Q: The target is a TetR/AcrR family transcriptional regulator from Kribbella: MSVRVVPAQSLPGTTGAATPEQVLDTAAAVLAKDPAASLGQIALAARIGRTTLHKQFATRHDLLVGVASRALDISEAVVAAAPDDPDPLRRMVVDLLPFGAYLTLLTAQPEVFADDSITARTDALTAPIAAIVAGAGGVRPGVPDWWLVRSLHALMFTAWELVQGGWLAPRDAPDLVLSTFTGGVLTQ

The starting nanobody is: QVQLQESGGGLVQAGGSLRLSCAASGSGVSTYVMGWYRQAPGKEREFVATIDSNGIANYADSVKGRFTISRDNAKNTVYLQMNSLKPEDTAVYYCAVLRINIFNPAVDIAYWGQGTQVTVSS

The two are predicted to dock like this:
């Protein structure tokens, strides 16, 4: 089953009261472009009052942990579902790339990893992702799990940055990531 | 929190052998990269060997063929078998556990042991 998570900000008719998920999706997009963005800037982009945002997230740190938690919710769901697809590695890449703003946050906001739950959930993703990669065609001798996972993340992050900059078409990004990754780390 | 205890160092003649051990404690250690680094007097700490949770090992060129790293995940213990020792192998050997963050390398964590002295006399 393919997991599809649609950011609430992108849906027609969602300019009224924002759900916590809609606020987090907006925050991820704002922080991807401006890592130093304030709660006020995020509230403005989400079209809610500062008091409303503060009721949902007491501090900027709480908001960042919330965004990181949603990034992990998405990642965990995609990784859990990918083995059901005939091509699990491709399914995982295709399903994660649209959420590149979340990849940017995890890369740009290291303070979220001071939260024990965020760190433990992140550590737990390594083995399932490595298994998906290994199942795609066997891993070249001498390539450790952490290289597989980190290099795949780096390619996806780079592809997403180039899409954001207008240099790479969104429809081309998954195949570029996959061809680069599998040609370098897989035997087949 | 990861805690590391090395053992097995000592004095040995050139051509001899030693086996280093490092017991690791802490939640999740069986999934981390484990390894050995060494620091000779007046030199920077240098990589010797690592082994991941699946047993994939990597070695510095200077020790390849002479040293073997292995791990026992049930005991959370990493071993370094050092054969054909040379005076150049004289150093303090440090056990390391590397917690790799898959999203952000700036927050990778290296836990270090206290070190164990290996001295190879000519």
């Amino acid at each position: 089953m393919s997991v599809r998570v649609v950011p609430a900000q992108s849906l027609p008719g969602t300019t009224g009261a924002a759900t916590p998920e809609q606020v987090l999706d907006t925050a991820a997009a704002v922080l991807a472009k401006d890592p130093a963005a304030s709660l006020g800037q995020i509230a403005l982009a989400a079209r809610i009052g500062r008091t409303t945002l503060h009721k949902q997230f007491a501090t900027r740190h709480d908001l960042l942990v919330g965004v990181a938690s949603r990034a992990l919710d998405i990642s965990e769901a995609v990784v859990a579902a990918a083995p059901d697809d005939p091509d699990p590695l491709r399914r995982m890449v295709v399903d994660l790339l649209p959420f590149g703003a979340y990849l940017t946050l995890l890369t740009a906001q290291p303070e979220v990893f001071a939260d024990d739950s965020i760190t433990a959930r992140t550590d737990a993703l390594t083995a399932p992702i490595a298994a998906i990669v290994a199942g795609a065609g066997g891993v070249r001798p001498g390539v450790p799990d952490w290289w597989l996972v980190r290099s795949l993340h780096a390619l996806m992050f780079t592809a997403w940055e180039l899409v954001q900059g207008g240099w790479l078409a969104p429809r081309d990004a998954p195949d570029l990531v996959l061809s680069t990754f599998t040609g370098g780390v897989l035997t087949q | 929190q990861v805690q590391l205890q090395e053992s097995g160092g000592g004095l040995v003649q050139a051509g001899g052998s030693l086996r280093l051990s490092c017991a690791a404690s802490g939640s999740g250690v069986s999934t981390y990269v484990m390894g050995w680094y060494r620091q000779a007097p007046g030199k920077e700490r240098e990589f010797v060997a690592t082994i991941d949770s699946n047993g994939i090992a990597n070695y510095a060129d200077s020790v390849k063929g002479r040293f073997t790293i292995s791990r026992d995940n049930a005991k959370n213990t990493v071993y370094l078998q050092m054969n054909s020792l040379k005076p150049e192998d004289t150093a303090v050997y440090y056990c390391a556990v590397l917690r790799i963050n898959i999203f952000n390398p700036a927050v990778d964590i290296a836990y270090w042991g206290q070190g164990t002295q290996v001295t190879v006399s000519s």

How does it sit on the target?

A: Every structure and binding outcome here is a prediction drawn from a modeled interface, not a measurement. Numbering is sequential along each chain, with no antibody scheme.

The binder's CDR3 lies against the target's helices. Its I102 and F103 meet a largely nonpolar patch including target L106, F113, L125 and V149, its N104 hydrogen-bonds to the target backbone, and its D108 forms a salt bridge with target R150. CDR2 rests beside target G142 to D145.

Q: What does the substitution D52A in CDR2 do?

A: This variant is predicted to bind more tightly and becomes the current lead. D52 hydrogen-bonds to the backbone of target D145 but brings two negative charges together. Alanine rests against target P144 instead. Relief of that repulsion probably outweighs the lost hydrogen bonds, including one from binder N54.

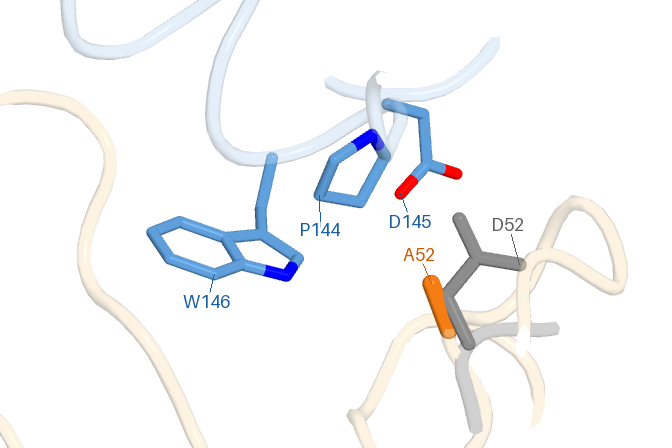
D52A near target P144, D145 and W146, with the old side chain gray, the new one orange and target residues blue. These views use one predicted model apiece and draw its polar contacts as dashes; the text goes by what most predictions agree on, which may be fewer bonds.

Q: And N101E, in CDR3?

A: Predicted binding is far weaker. N101 touches target F113 and hydrogen-bonds through its backbone to target R150. With glutamate, no reliable pose emerges, so a poorly accommodated side chain is only a guess.

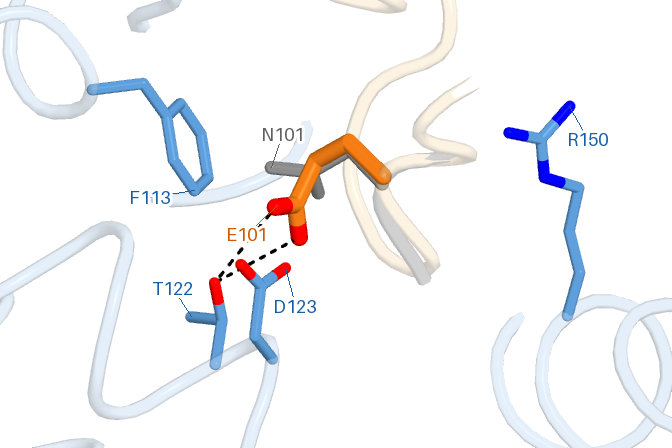
N101E near target F113, T122, D123 and R150.

Q: How does D108I, in the same loop, fare?

A: It is predicted to bind far more weakly. Isoleucine cannot make the salt bridge to target R150, and the variant cannot be placed with confidence, suggesting that the charge pair anchors CDR3.

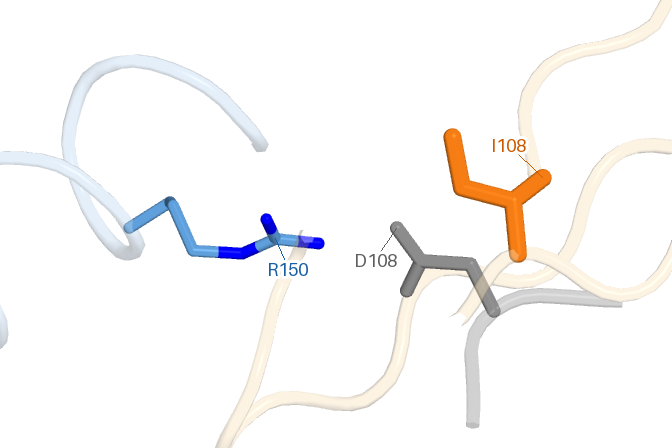
D108I, laid onto the earlier design's pose, beside target R150.

Q: What about I56V in CDR2?

A: The variant is predicted to bind more tightly and takes over as the current lead. Valine, one carbon smaller, lies against the same target G142, V143 and P144, so the contacts leave the gain unexplained.

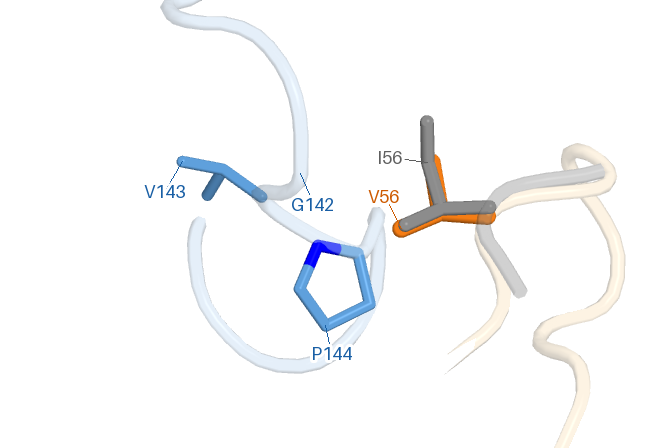
I56V beside target G142, V143 and P144.

Q: What happens with T31W in CDR1 and I109K in CDR3 together?

A: Tighter binding is predicted, and both join the current lead. T31 grazes target D123, whereas W31 has no lasting contact, nor does either residue at 109. Elsewhere, binder N54 and F103 gain hydrogen bonds to target D145 and T107 respectively, and binder I102 reaches target T126. The effect may be indirect, and this variant cannot apportion the credit.

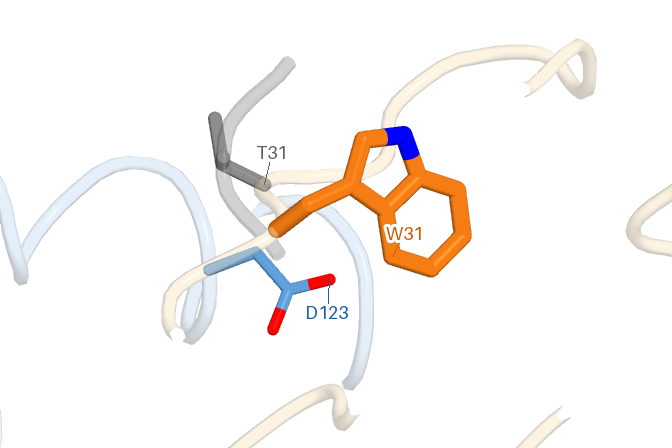
T31W with target D123.

Q: How about N104Y in CDR3?

A: That one is predicted to bind much more weakly. Asparagine's small amide hydrogen-bonds to the backbone of target L106 and T107. Tyrosine still touches target P110 and F113 but loses those bonds, and new ones from binder N101 apparently cannot compensate.

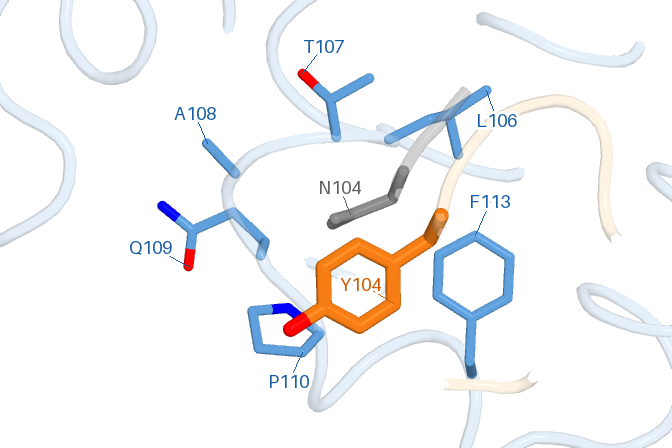
N104Y beside target L106 through P110 and F113.

Q: And Y32N in CDR1?

A: Predicted binding is about the same, so the current lead keeps Y32. Neither side chain steadily engages the target.

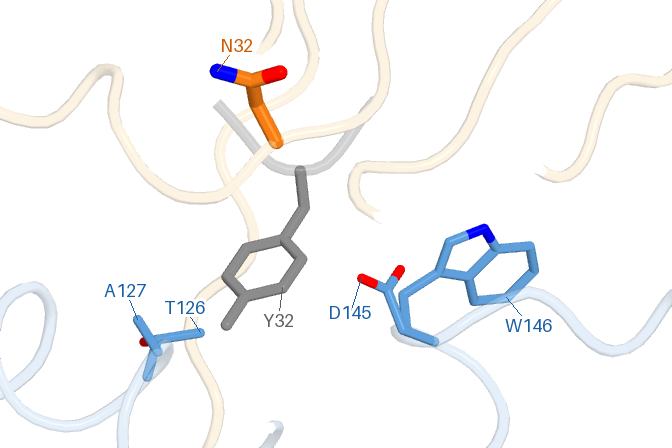
Y32N with target T126, A127, D145 and W146.

Q: What does P105V in CDR3 do?

A: It is predicted to bind more weakly. Proline rests against target R150, which valine only brushes, and binder F103 and N104 each lose a contact with target T107. Proline's rigid ring may hold this stretch in shape.

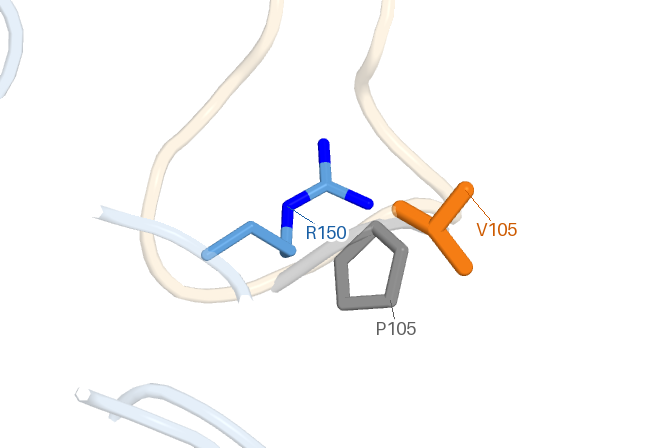
P105V beside target R150.

Q: How does S30R in CDR1 turn out?

A: Weaker binding is predicted. Neither residue holds a target contact, but binder N54 loses its bond to the backbone of target D145, and binder I102 leaves target T126. The long, charged arginine may shift how the binder sits.

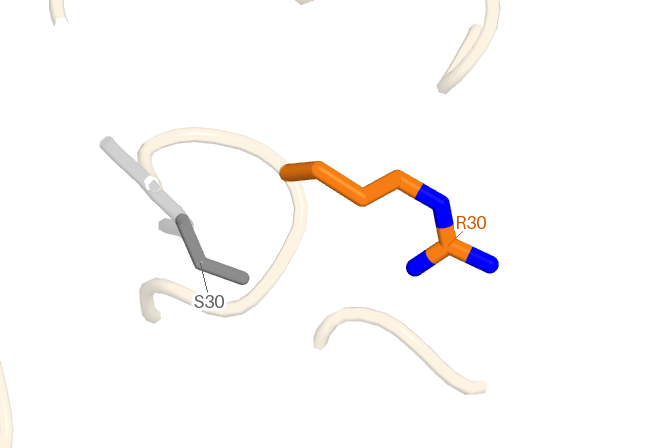
S30R, with the old binder laid onto the new pose and no target residue near enough to draw.

Q: And S30A?

A: Predicted binding is essentially unchanged, and S30 stays. Alanine also makes no lasting contact, so small size may matter more here than serine's hydroxyl.

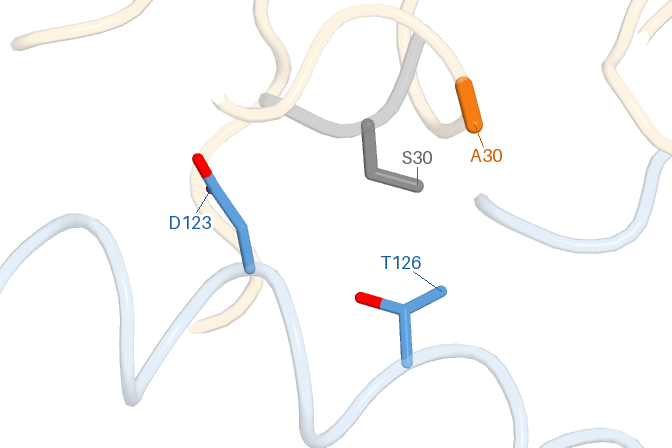
S30A with target D123 and T126.

Q: What about F103S in CDR3?

A: This variant is predicted to bind far more weakly. The phenyl ring nestles among target L72, L106, F113, T122, L125 and H153. Serine reaches only L106, presumably leaving a mostly hydrophobic pocket unfilled.

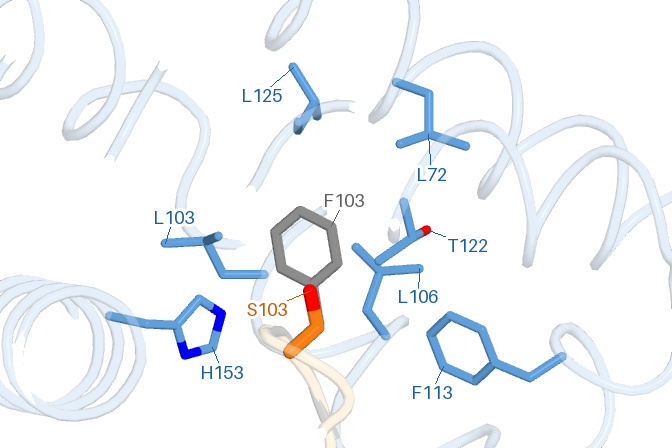
F103S among target L72, L106, F113, T122, L125 and H153.

Q: What does N104F do next door?

A: Much weaker binding is predicted. Phenylalanine touches target L106, T107 and F113, but its ring cannot make asparagine's hydrogen bonds to their backbone at L106 and T107. As with tyrosine, aromatic bulk seems a poor trade for those bonds.

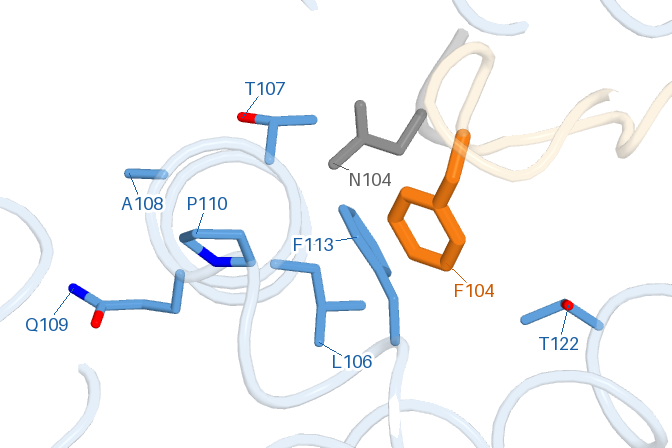
N104F beside target L106 through P110, F113 and T122.

Q: And N54V in CDR2?

A: It is predicted to bind far more weakly. N54 lies against target P144 and hydrogen-bonds to the backbone of target V143 and D145. Valine yields no trustworthy pose, plausibly because its side chain cannot form such bonds.

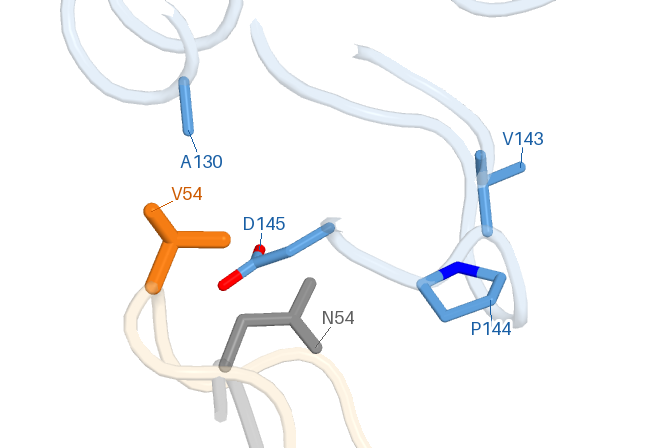
N54V near target A130, V143, P144 and D145.

Q: What if Y32N in CDR1 comes with N101H in CDR3?

A: Together they give far weaker predicted binding. Position 32 still has no steady contact. Histidine keeps asparagine's contacts with target F113 and R150 and adds target T122, but binder F103 loses its backbone hydrogen bond to target T107. This variant alone cannot assign the blame.

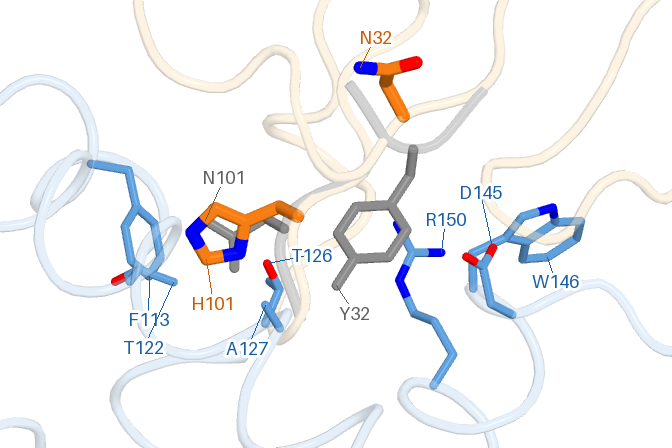
N101H and Y32N with target F113, T122, T126, D145, W146 and R150.

Q: And N101H by itself?

A: It is predicted to bind more weakly, though the drop is smaller than for the pair. Its own contacts persist while the same F103 bond disappears, so the larger ring may nudge the loop. Y32N, neutral alone, seems to add to the cost, for reasons the contacts don't reveal.

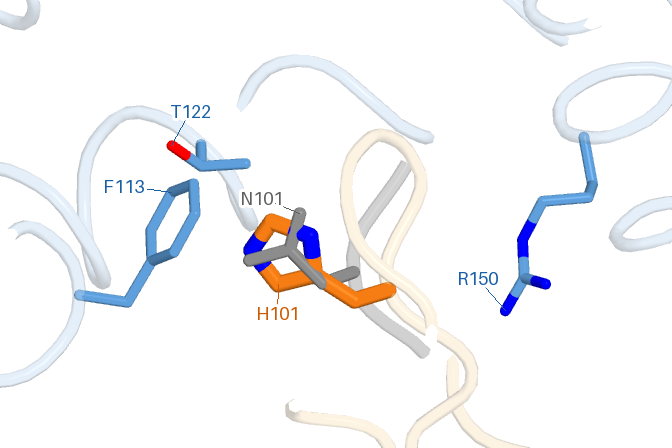
N101H beside target F113, T122 and R150.

Q: How do F103T and V107T fare together in CDR3?

A: The variant is predicted to bind much more weakly. Threonine at binder position 103 retains only target L106 and H153, while threonine at binder position 107 keeps valine's contacts with target P110 and F113. Losing the ring is the likelier cause, given F103S, though neither substitution is isolated.

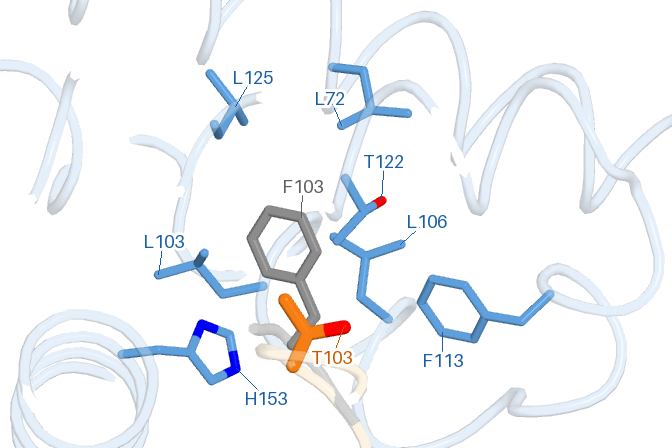
F103T among target L72, L106, F113, T122, L125 and H153.

Q: What about W31T in CDR1?

A: Restoring threonine weakens predicted binding. It grazes target D123 again, and binder N54 loses a backbone hydrogen bond to target D145. With K109 unchanged, this suggests tryptophan itself contributes, perhaps by positioning the neighboring loops.

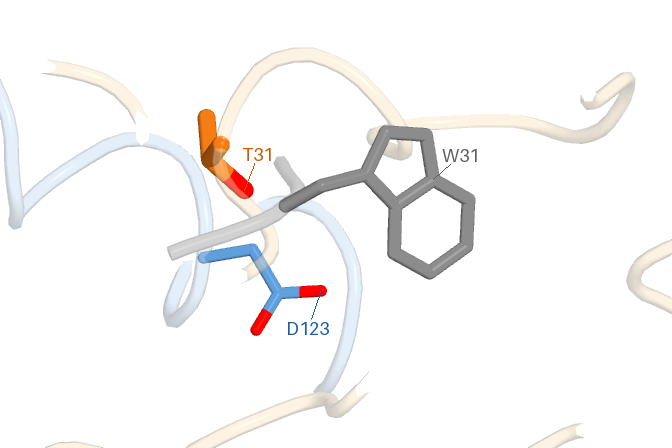
W31T with target D123.

Q: Which design is best overall?

A: The current lead, carrying T31W, D52A, I56V and I109K: QVQLQESGGGLVQAGGSLRLSCAASGSGVSWYVMGWYRQAPGKEREFVATIASNGVANYADSVKGRFTISRDNAKNTVYLQMNSLKPEDTAVYYCAVLRINIFNPAVDKAYWGQGTQVTVSS

It is predicted to bind far more tightly than the starting design, with moderate confidence in the modeled interface.

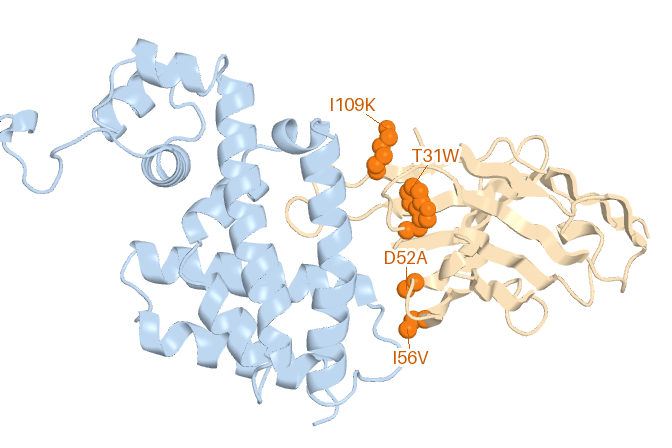
The final complex, with the target pale blue, the binder pale orange and side chains that differ from the start as orange spheres.

Q: So what does this target want from a binder?

A: In the binder's CDR3, the predictions favor a large hydrophobic ring at 103 for the pocket around target L106 and F113, a small amide at 104 for the target backbone, proline at 105, and an acid at 108 facing target R150. Asparagine fares best of the residues tried at 101.

In CDR2, they favor a hydrogen-bonding asparagine at 54, flanked by small nonpolar residues at 52 and 56 against target P144. In CDR1, they prefer tryptophan at 31 and a small residue at 30, apparently for indirect reasons. The separate value of binder K109 is unknown.

They argue against an acid close to target D145, glutamate or histidine at binder position 101, small polar residues at 103, and hydrophobic or aromatic replacements for the polar contacts at 54, 104 and 108.